Scientist: The target is a RidA family protein, with this sequence: MPEWTENYGGLSRSAAVKKGRMIHLSGQSSVDHTSGETVGGFDIVAQCDKAYANIARIMEESGYRMDDVVNTIEWVAPNGLMEYRKLSEVRRKYFGDRYPSATGVSMHRILGKPEQLIEVTAVAIV

The starting binder is this nanobody, numbered sequentially along its chain: QVQLQESGGGLVQAGGSLRLSCAASRSIDSLLYMNWYRQPPGMQRELVATITDDDRTDYADSVKGRFTISRDRARNTVYLQMNSLKPEDTGVYYCNAIKFRRGLFGFSPYWGQGTQVTVSS

The two are predicted to dock like this:
Amino acid sequence: MPEWTENYGGLSRSAAVKKGRMIHLSGQSSVDHTSGETVGGFDIVAQCDKAYANIARIMEESGYRMDDVVNTIEWVAPNGLMEYRKLSEVRRKYFGDRYPSATGVSMHRILGKPEQLIEVTAVAIV
Amino acid sequence: QVQLQESGGGLVQAGGSLRLSCAASRSIDSLLYMNWYRQPPGMQRELVATITDDDRTDYADSVKGRFTISRDRARNTVYLQMNSLKPEDTGVYYCNAIKFRRGLFGFSPYWGQGTQVTVSS
């Protein structure tokens, strides 16, 4: 089997896959890739910042830029919904004035720890 | 409509223990999350413990190892066992539940009135 990152808790997925000019990233959470531990506790802003930092790191390690991200989906757990509107500051930090197409989804439960409030999927074109 | 009533707060010396209870007026089986929040004096309310509908739990870093959330489905009650209490645990503790709303979208939060916990040094 191809060697894939263990930091995302799955043996059956990659951090990202490139096919042609498209890069599909696995969902990113607040997991720190070095320690394997989550960051931010119950703070959705901190969790979101780490999720986007993880996306940026994957793009950089692949030789690309966050500017190449064209779509995001923010998957939000019920405990994060009251603070969801605070995430605009995080998006501006990572995308500046040029945002990808995006959707936010409220959902029943993210399959991570109960503390997890957000997970972000992303697609890039390079 | 779900009504939540907290009890068990009070004054306790540092190092002591308290058990908070949150009684629900209706079955808690349809509630996705039951939570304990706290609001320290002059500060914003913060989530300290959560329990999911399948009894998985998580805690704020500041209370891990000291606080335990649990549920008694037969009594429609959620508990917060608080051990090794510190002065910084002082605040109003609120029970919160999140119910799935019928239809395509949305969740309804329900809040109790709060119970005061004061930890003296």
């Amino acid at each position: 089997m191809p060697e894939w990152t263990e930091n995302y808790g799955g043996l059956s997925r990659s951090a990202a896959v490139k096919k042609g000019r498209m890069i599909h990233l696995s969902g990113q959470s607040s997991v720190d890739h070095t320690s394997g531990e989550t960051v931010g506790g119950f703070d959705i802003v901190a969790q979101c910042d780490k999720a986007y930092a993880n996306i940026a790191r994957i793009m950089e390690e692949s030789g690309y830029r966050m500017d190449d991200v064209v779509n995001t989906i923010e998957w939000v757990a019920p405990n994060g919904l009251m603070e969801y509107r605070k995430l605009s500051e995080v998006r501006r930090k990572y995308f500046g004035d040029r945002y990808p197409s995006a959707t936010g989804v409220s959902m029943h439960r993210i399959l991570g720890k109960p503390e997890q409030l957000i997970e972000v999927t992303a697609v890039a074109i390079v | 409509q779900v009504q939540l009533q907290e009890s068990g707060g009070g004054l306790v010396q540092a190092g002591g223990s308290l058990r908070l209870s949150c009684a629900a007026s209706r079955s808690i089986d349809s509630l996705l999350y039951m939570n304990w929040y706290r609001q320290p004096p002059g500060m914003q309310r913060e989530l300290v413990a959560t329990i999911t509908d399948d009894d998985r739990t998580d805690y704020a870093d500041s209370v891990k190892g000291r606080f335990t959330i649990s549920r008694d489905r037969a009594r429609n009650t959620v508990y917060l066992q608080m051990n090794s209490l510190k002065p910084e645990d002082t605040g109003v503790y609120y029970c919160n539940a999140i119910k799935f709303r019928r239809g395509l979208f949305g969740f309804s939060p329900y809040w109790g009135q709060g119970t005061q916990v004061t930890v003296s040094s």

Colleague: All structures here, and all verdicts on whether a change helps or harms binding, are computed rather than measured.

Scientist: The first candidate changes binder Phe100 to Trp, at a CDR3 position with no steady target contact. Does that weaken or strengthen the predicted association?

Colleague: It does neither. Trp100 also makes no lasting contact, which probably explains why. The starting design remains our template, the best design so far, on which each candidate is built.

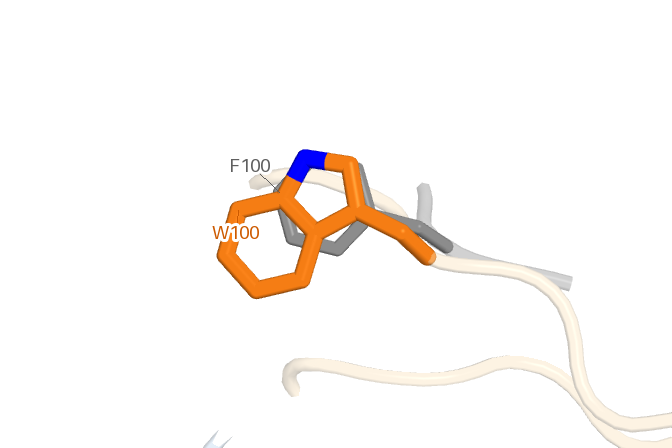
Binder Phe100 to Trp, with the old side chain gray and the new one orange; target residues, blue in close-ups, are too distant to appear. Only one of the repeated predictions is pictured each time, with dashes for its possible hydrogen bonds; the discussion ignores those that don't recur across predictions.

Scientist: Next come binder Leu32 to Thr, Asn35 to Thr and Arg56 to Asn. In CDR1, Leu32 rests on target His108 and Asn35 hydrogen-bonds to target Asn79. In CDR2, Arg56 meets the target's Pro114 and Gly112 backbone, near its like-charged Arg109. Would this bind more weakly than the template, or more strongly?

Colleague: Far more weakly, by prediction. No reliable binding arrangement emerges, so contacts cannot explain the loss, and no single substitution can be blamed.

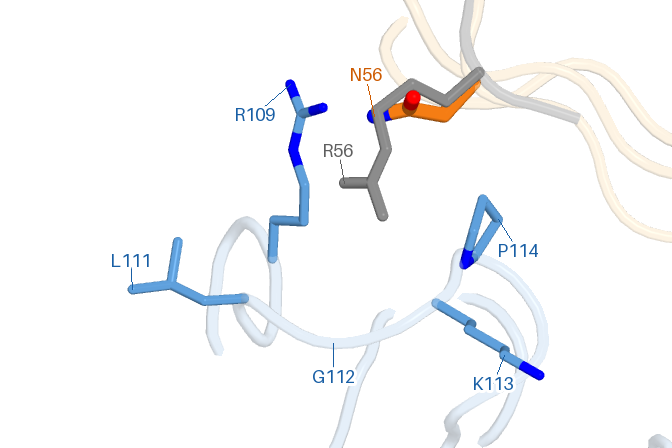
Binder Arg56 to Asn, overlaid on the template's pose, with target Arg109, Gly112 and Pro114.

Scientist: Binder Thr52, in CDR2, lies against target Pro114. With Thr52 to Leu, would the binder hold on more firmly?

Colleague: Yes, the predicted hold is firmer. Leu52 keeps that contact and also reaches target Arg109, so the longer nonpolar side chain probably buries more surface. This becomes the template.

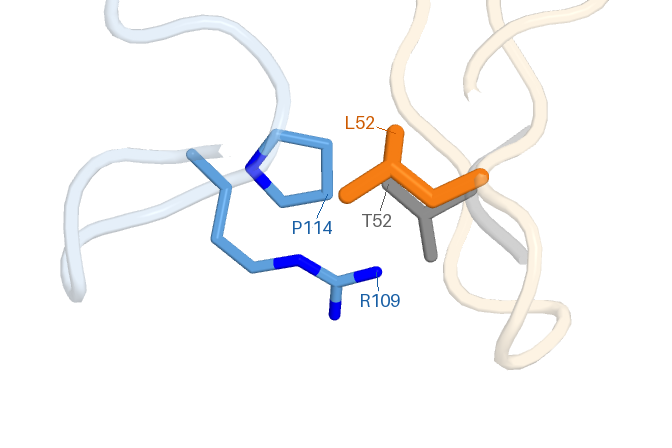
Binder Thr52 to Leu, with target Arg109 and Pro114.

Scientist: Nearby, binder Asp54 forms a salt bridge with target Arg109. Does Asp54 to Tyr weaken or strengthen the association?

Colleague: It is predicted to weaken it greatly, and the binder can no longer be placed with confidence. A neutral, bulky ring cannot replace the salt bridge, which suggests that negative charge matters here. Asp54 stays.

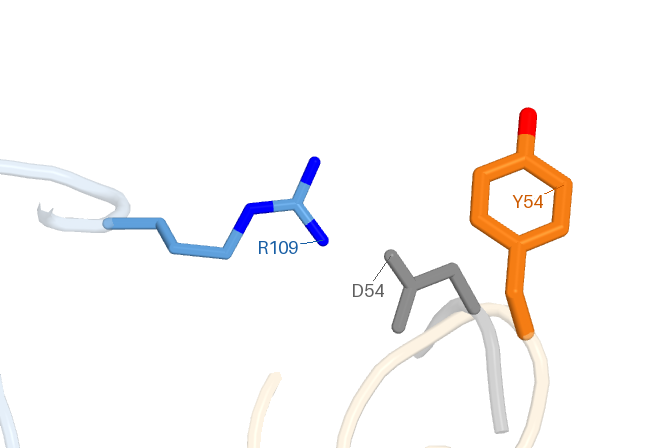
Binder Asp54 to Tyr, with target Arg109.

Scientist: Binder Asp58, also in CDR2, touches target Pro114 and Glu115, hydrogen-bonding to the glutamate's backbone while sitting near its negative charge. Would Asp58 to Gly make binding weaker or stronger?

Colleague: Stronger, the prediction says. Gly58 only grazes target Phe42, Pro114 and Glu115, but the backbone of binder Tyr59 gains a hydrogen bond to that glutamate. Removing the side chain plausibly relieves repulsion and lets the backbone approach. Gly58 joins Leu52 in the template.

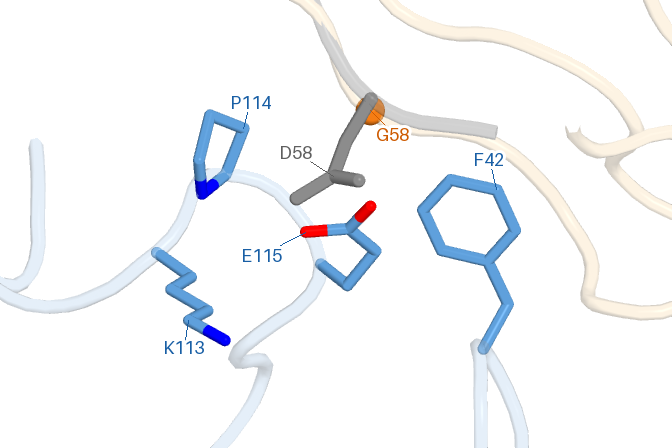
Binder Asp58 to Gly, with target Phe42, Pro114 and Glu115.

Scientist: Now take binder Leu32 to Lys, Arg56 to Thr and Thr57 to Phe. Leu32 touches target His108, Arg56 bonds to the target's Gly112 backbone, and Thr57 brushes target Pro114 and Glu115. Would the grip be firmer?

Colleague: No, it is modelled as looser, so the template stands. Thr56 hydrogen-bonds to target Arg109, but Lys32 has no steady partner and Phe57 hardly reaches the target. Binder Leu52 also loses target Pro114, and binder Asp53 loses its salt bridge to target Arg109. Together, these losses probably outweigh the new bond.

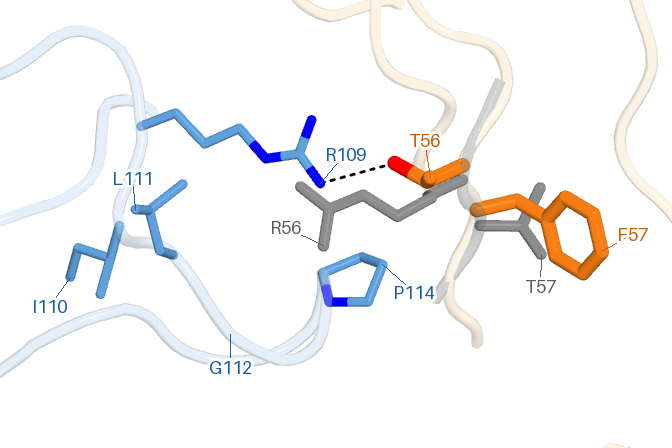
Binder Arg56 to Thr and Thr57 to Phe, with target Arg109, Gly112 and Pro114.

Scientist: Consider binder Tyr33 to Phe, Asp54 to Glu and Phe107 to Leu. Tyr33, in CDR1, lies on the target's Pro78 and Asn79 and hydrogen-bonds to its His108 backbone. Asp54 pairs with target Arg109. Phe107, in CDR3, covers target Pro78, Leu81 and Ser106 through His108. Does the association weaken or strengthen?

Colleague: It weakens in the prediction, and none is kept. Glu54 preserves the salt bridge. Phe33 adds contact with target Arg109 but loses the hydrogen bond, and Leu107 retains only target Pro78. Binder Arg56 gains target Pro114, while binder Trp111 loses target Met82. The missing hydroxyl and the reduced coverage are both plausible causes.

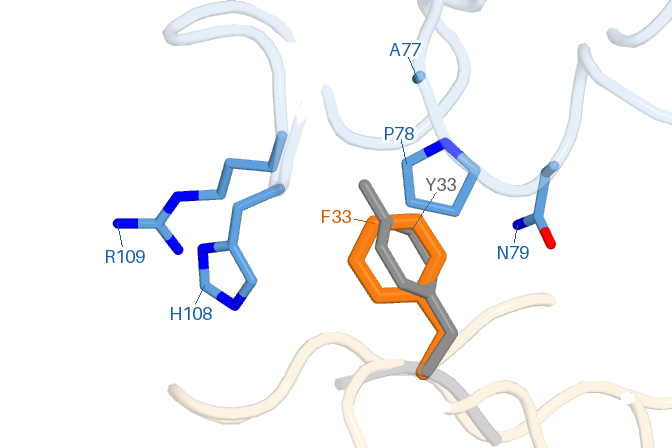
Binder Tyr33 to Phe, with target Pro78, Asn79, His108 and Arg109.

Scientist: What about binder Tyr33 to Thr, Thr57 to Val and Ile98 to Ala? Tyr33 and CDR3's Ile98 both sit against target Pro78 and Asn79, while Thr57 skims target Pro114 and Glu115. Would binding be weaker or stronger?

Colleague: Much weaker, as computed. All three new side chains make only glancing contact, though binder Asp53 gains a hydrogen bond to target His108. Shrinking positions 33 and 98 together probably leaves the target's helical Pro78 and Asn79 poorly covered.

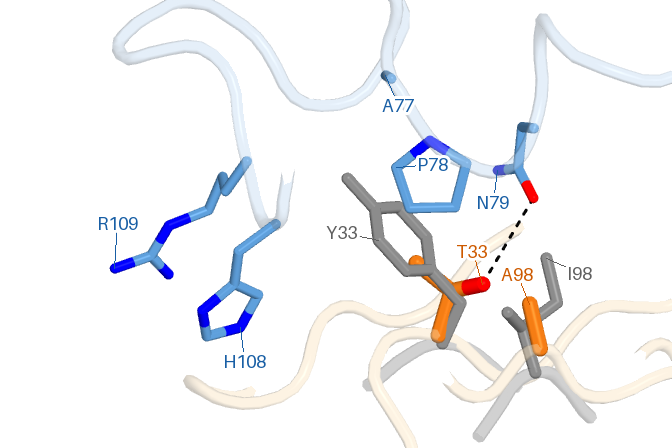
Binder Tyr33 to Thr and Ile98 to Ala, with target Pro78, Asn79 and His108.

Scientist: Another candidate combines binder Leu32 to Ile, Tyr33 to Arg and Gly58 to Tyr. Leu32 and Tyr33 meet target His108, Tyr33 also covers target Pro78 and Asn79, and Gly58 grazes target Phe42, Pro114 and Glu115. Would it hold more firmly?

Colleague: No, the expected hold is far weaker, with no dependable pose to inspect. Losing the ring at 33 or crowding position 58 could contribute, but that is conjecture.

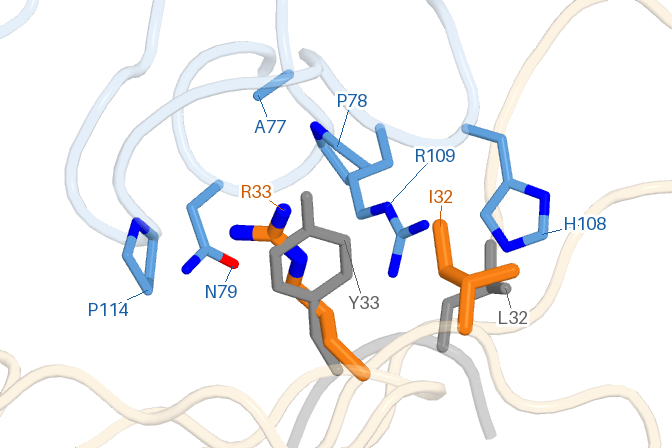
Binder Tyr33 to Arg and Leu32 to Ile, with target Pro78, Asn79, His108 and Arg109.

Scientist: Binder Arg101, in CDR3, has no stable partner on the target. Does Arg101 to Ile weaken or strengthen the association?

Colleague: Neither, according to the prediction. Ile101 finds no partner either, so this position seems to lie outside the interface. The template is unchanged.

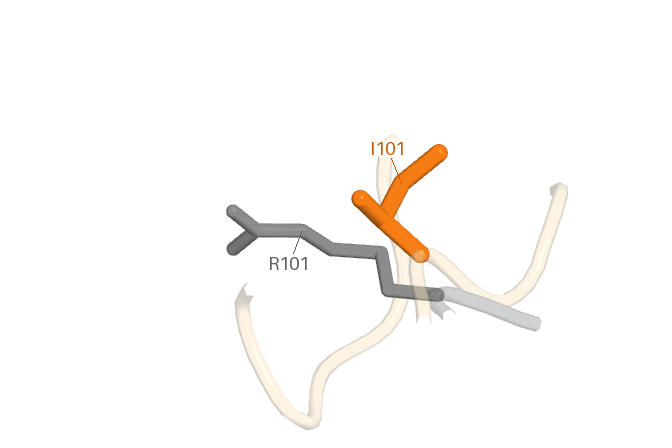
Binder Arg101 to Ile, with no target residue near enough to draw.

Scientist: Staying in CDR3, take binder Phe100 to Trp, Phe107 to Tyr and Pro109 to Phe. In this template Phe100 touches target His108, Phe107 covers target Pro78, Leu81 and Ser106 through His108, and Pro109 makes no steady contact. Would binding be weaker or stronger?

Colleague: It is predicted to be stronger, and all three enter the template. Trp100 stays on target His108. Tyr107 rests on the target's Pro78, Leu81 and His108, adding hydrogen bonds to that histidine and to the backbone of target Met107 and His108. Phe109 reaches target Leu81 and Met82, although binder Leu52 loses target Arg109. The added hydroxyl and nonpolar packing may both help, but their shares cannot be separated.

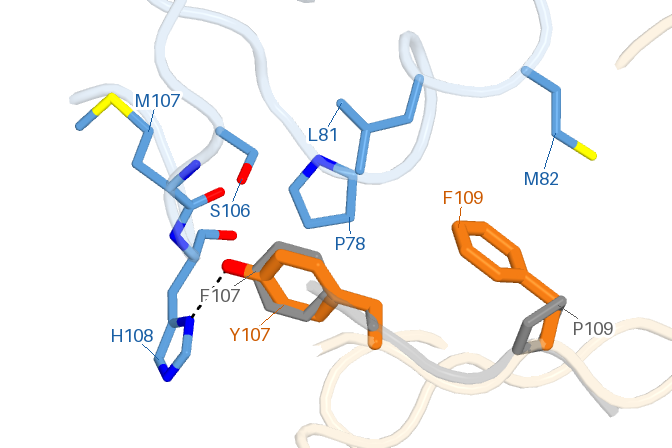
Binder Phe107 to Tyr and Pro109 to Phe, with target Pro78, Leu81, Met82, Met107 and His108.

Scientist: Suppose the binder has Thr57 to Ile, Arg102 to Glu and Gly103 to Ala. Thr57 brushes target Pro114 and Glu115, and the two CDR3 residues lack steady contacts. Would it hold more firmly?

Colleague: No, about as firmly in the prediction, so none is adopted. Ile57 skims target Pro114, and the other two remain unengaged. Binder Leu52 trades target Pro114 for Arg109. In the binder's framework, Tyr37 loses target Met82 and Lys64 loses a salt bridge to target Glu115. The contacts don't explain why those losses cost so little.

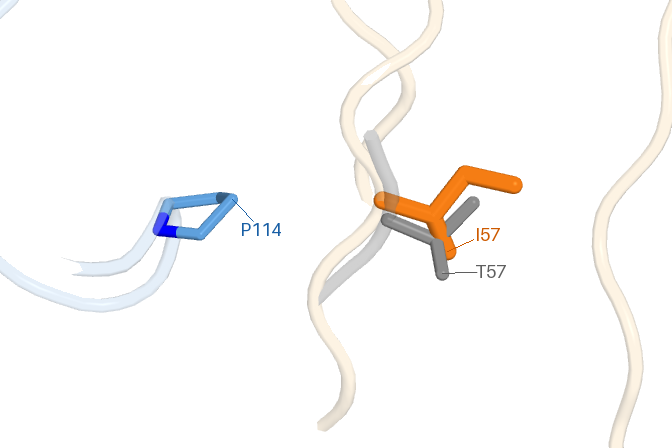
Binder Thr57 to Ile, with target Pro114.

Scientist: Binder Gly58 lightly touches target Phe42, Pro114 and Glu115. Does Gly58 to Val weaken or strengthen the association?

Colleague: It sharply weakens the modelled association. Val58 presses against all three, yet binder Tyr59 and Lys64 lose their bonds to target Glu115, and binder Tyr37 loses target Met82. A side chain here may prop the surfaces apart, which would fit the earlier aspartate too. Gly58 stays.

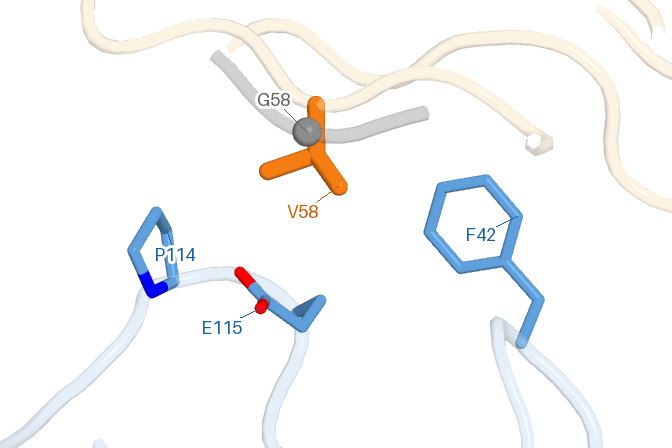
Binder Gly58 to Val, with target Phe42, Pro114 and Glu115.

Scientist: Binder Thr50, in CDR2, touches target Phe42 and hydrogen-bonds to target Asn79. Would Thr50 to Phe bind more weakly or more strongly?

Colleague: More weakly, by prediction. Phe50 contacts target Phe42, Pro114 and Glu115 but cannot make that hydrogen bond. Binder Tyr33 loses its bond to target His108, and binder Tyr37 and Leu47 lose target Met82 and Asn79, respectively. The ring probably shifts the surrounding fit, and Thr50 stays.

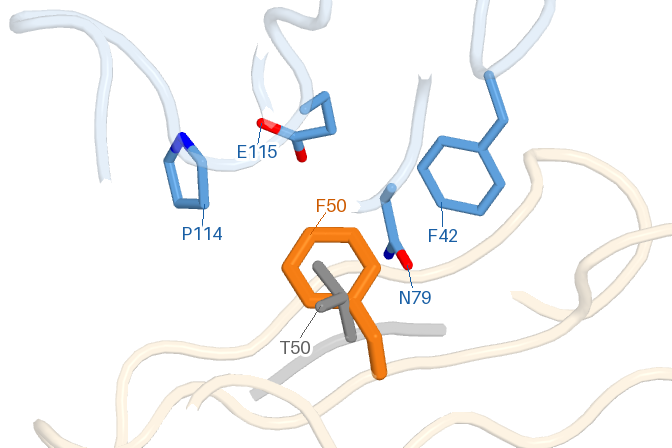
Binder Thr50 to Phe, with target Phe42, Asn79, Pro114 and Glu115.

Scientist: Next are binder Leu52 to Tyr, Gly58 to Lys and Trp100 to Asn. Leu52 rests on target Pro114, Gly58 grazes that proline and its surroundings, and Trp100 lies on target His108. Would the grip be firmer?

Colleague: No, it is expected to be far looser, and no trustworthy pose emerges. Lysine may crowd position 58, but the other substitutions could also be responsible.

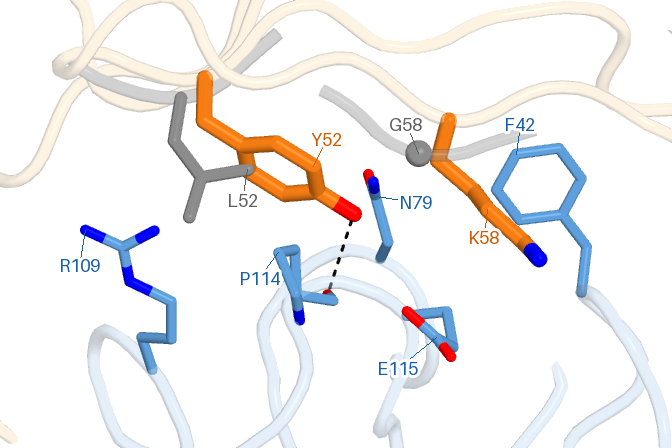
Binder Leu52 to Tyr and Gly58 to Lys, with target Phe42, Arg109, Pro114 and Glu115.

Scientist: Now consider binder Tyr33 to Asn, Asn35 to Asp and Gly58 to Tyr. Tyr33 engages target Pro78, Asn79 and His108, Asn35 bonds to target Asn79, and Gly58 skims target Phe42, Pro114 and Glu115. Does the association weaken or strengthen?

Colleague: The computed association is much weaker, and the binder's placement is too uncertain to read contacts from. A lost ring, a new charge and added bulk are all possible causes.

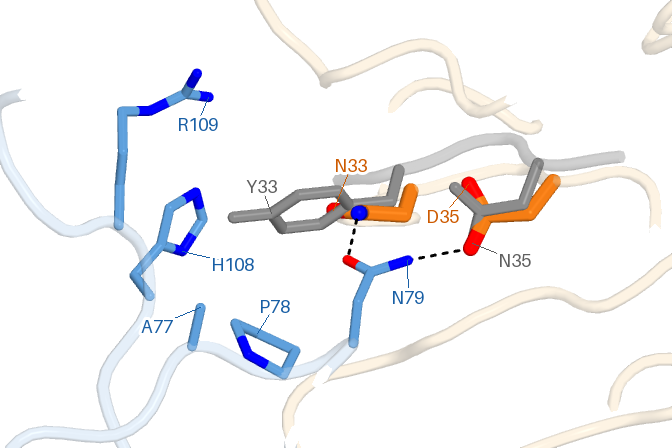
Binder Tyr33 to Asn and Asn35 to Asp, with target Pro78, Asn79 and His108.

Scientist: Which design comes out best overall?

Colleague: The template carrying Thr52 to Leu, Asp58 to Gly, Phe100 to Trp, Phe107 to Tyr and Pro109 to Phe. It is predicted to bind far better than the start, with a confidently modelled interface. Its sequence is: QVQLQESGGGLVQAGGSLRLSCAASRSIDSLLYMNWYRQPPGMQRELVATILDDDRTGYADSVKGRFTISRDRARNTVYLQMNSLKPEDTGVYYCNAIKWRRGLFGYSFYWGQGTQVTVSS

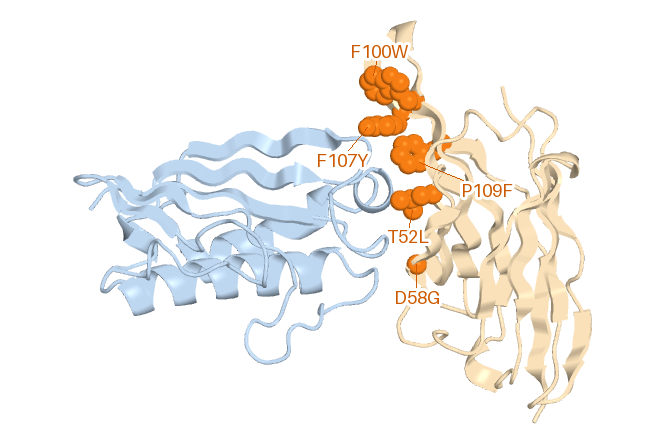
The whole final complex, with the target pale blue, the binder pale orange and side chains that differ from the start as orange spheres.

Scientist: So what does this target want from a binder?

Colleague: The predictions favor large side chains over the target's Pro78, Asn79, Leu81, Met82 and His108. Binder Tyr33 and Tyr107 combine ring packing with hydrogen bonds to the target backbone, while binder Ile98, Trp100 and Phe109 supply largely nonpolar cover. Support for these comes from grouped substitutions, so their individual importance is uncertain.

In CDR2, the predictions favor acidic residues at binder positions 53 and 54 facing target Arg109, leucine at 52 against target Pro114, and a small hydrogen-bonding threonine at 50 beside target Asn79. Glycine at 58 appears to let binder Tyr59 and Lys64 reach target Glu115. Binder positions 57 and 101 to 103 look tolerant of change.

They argue against bulk at binder positions 50 and 58, losing the acid at 54, and combinations that shrink 33, 98 or 107. A side chain that gains contacts can still lower predicted affinity when its neighbours lose theirs.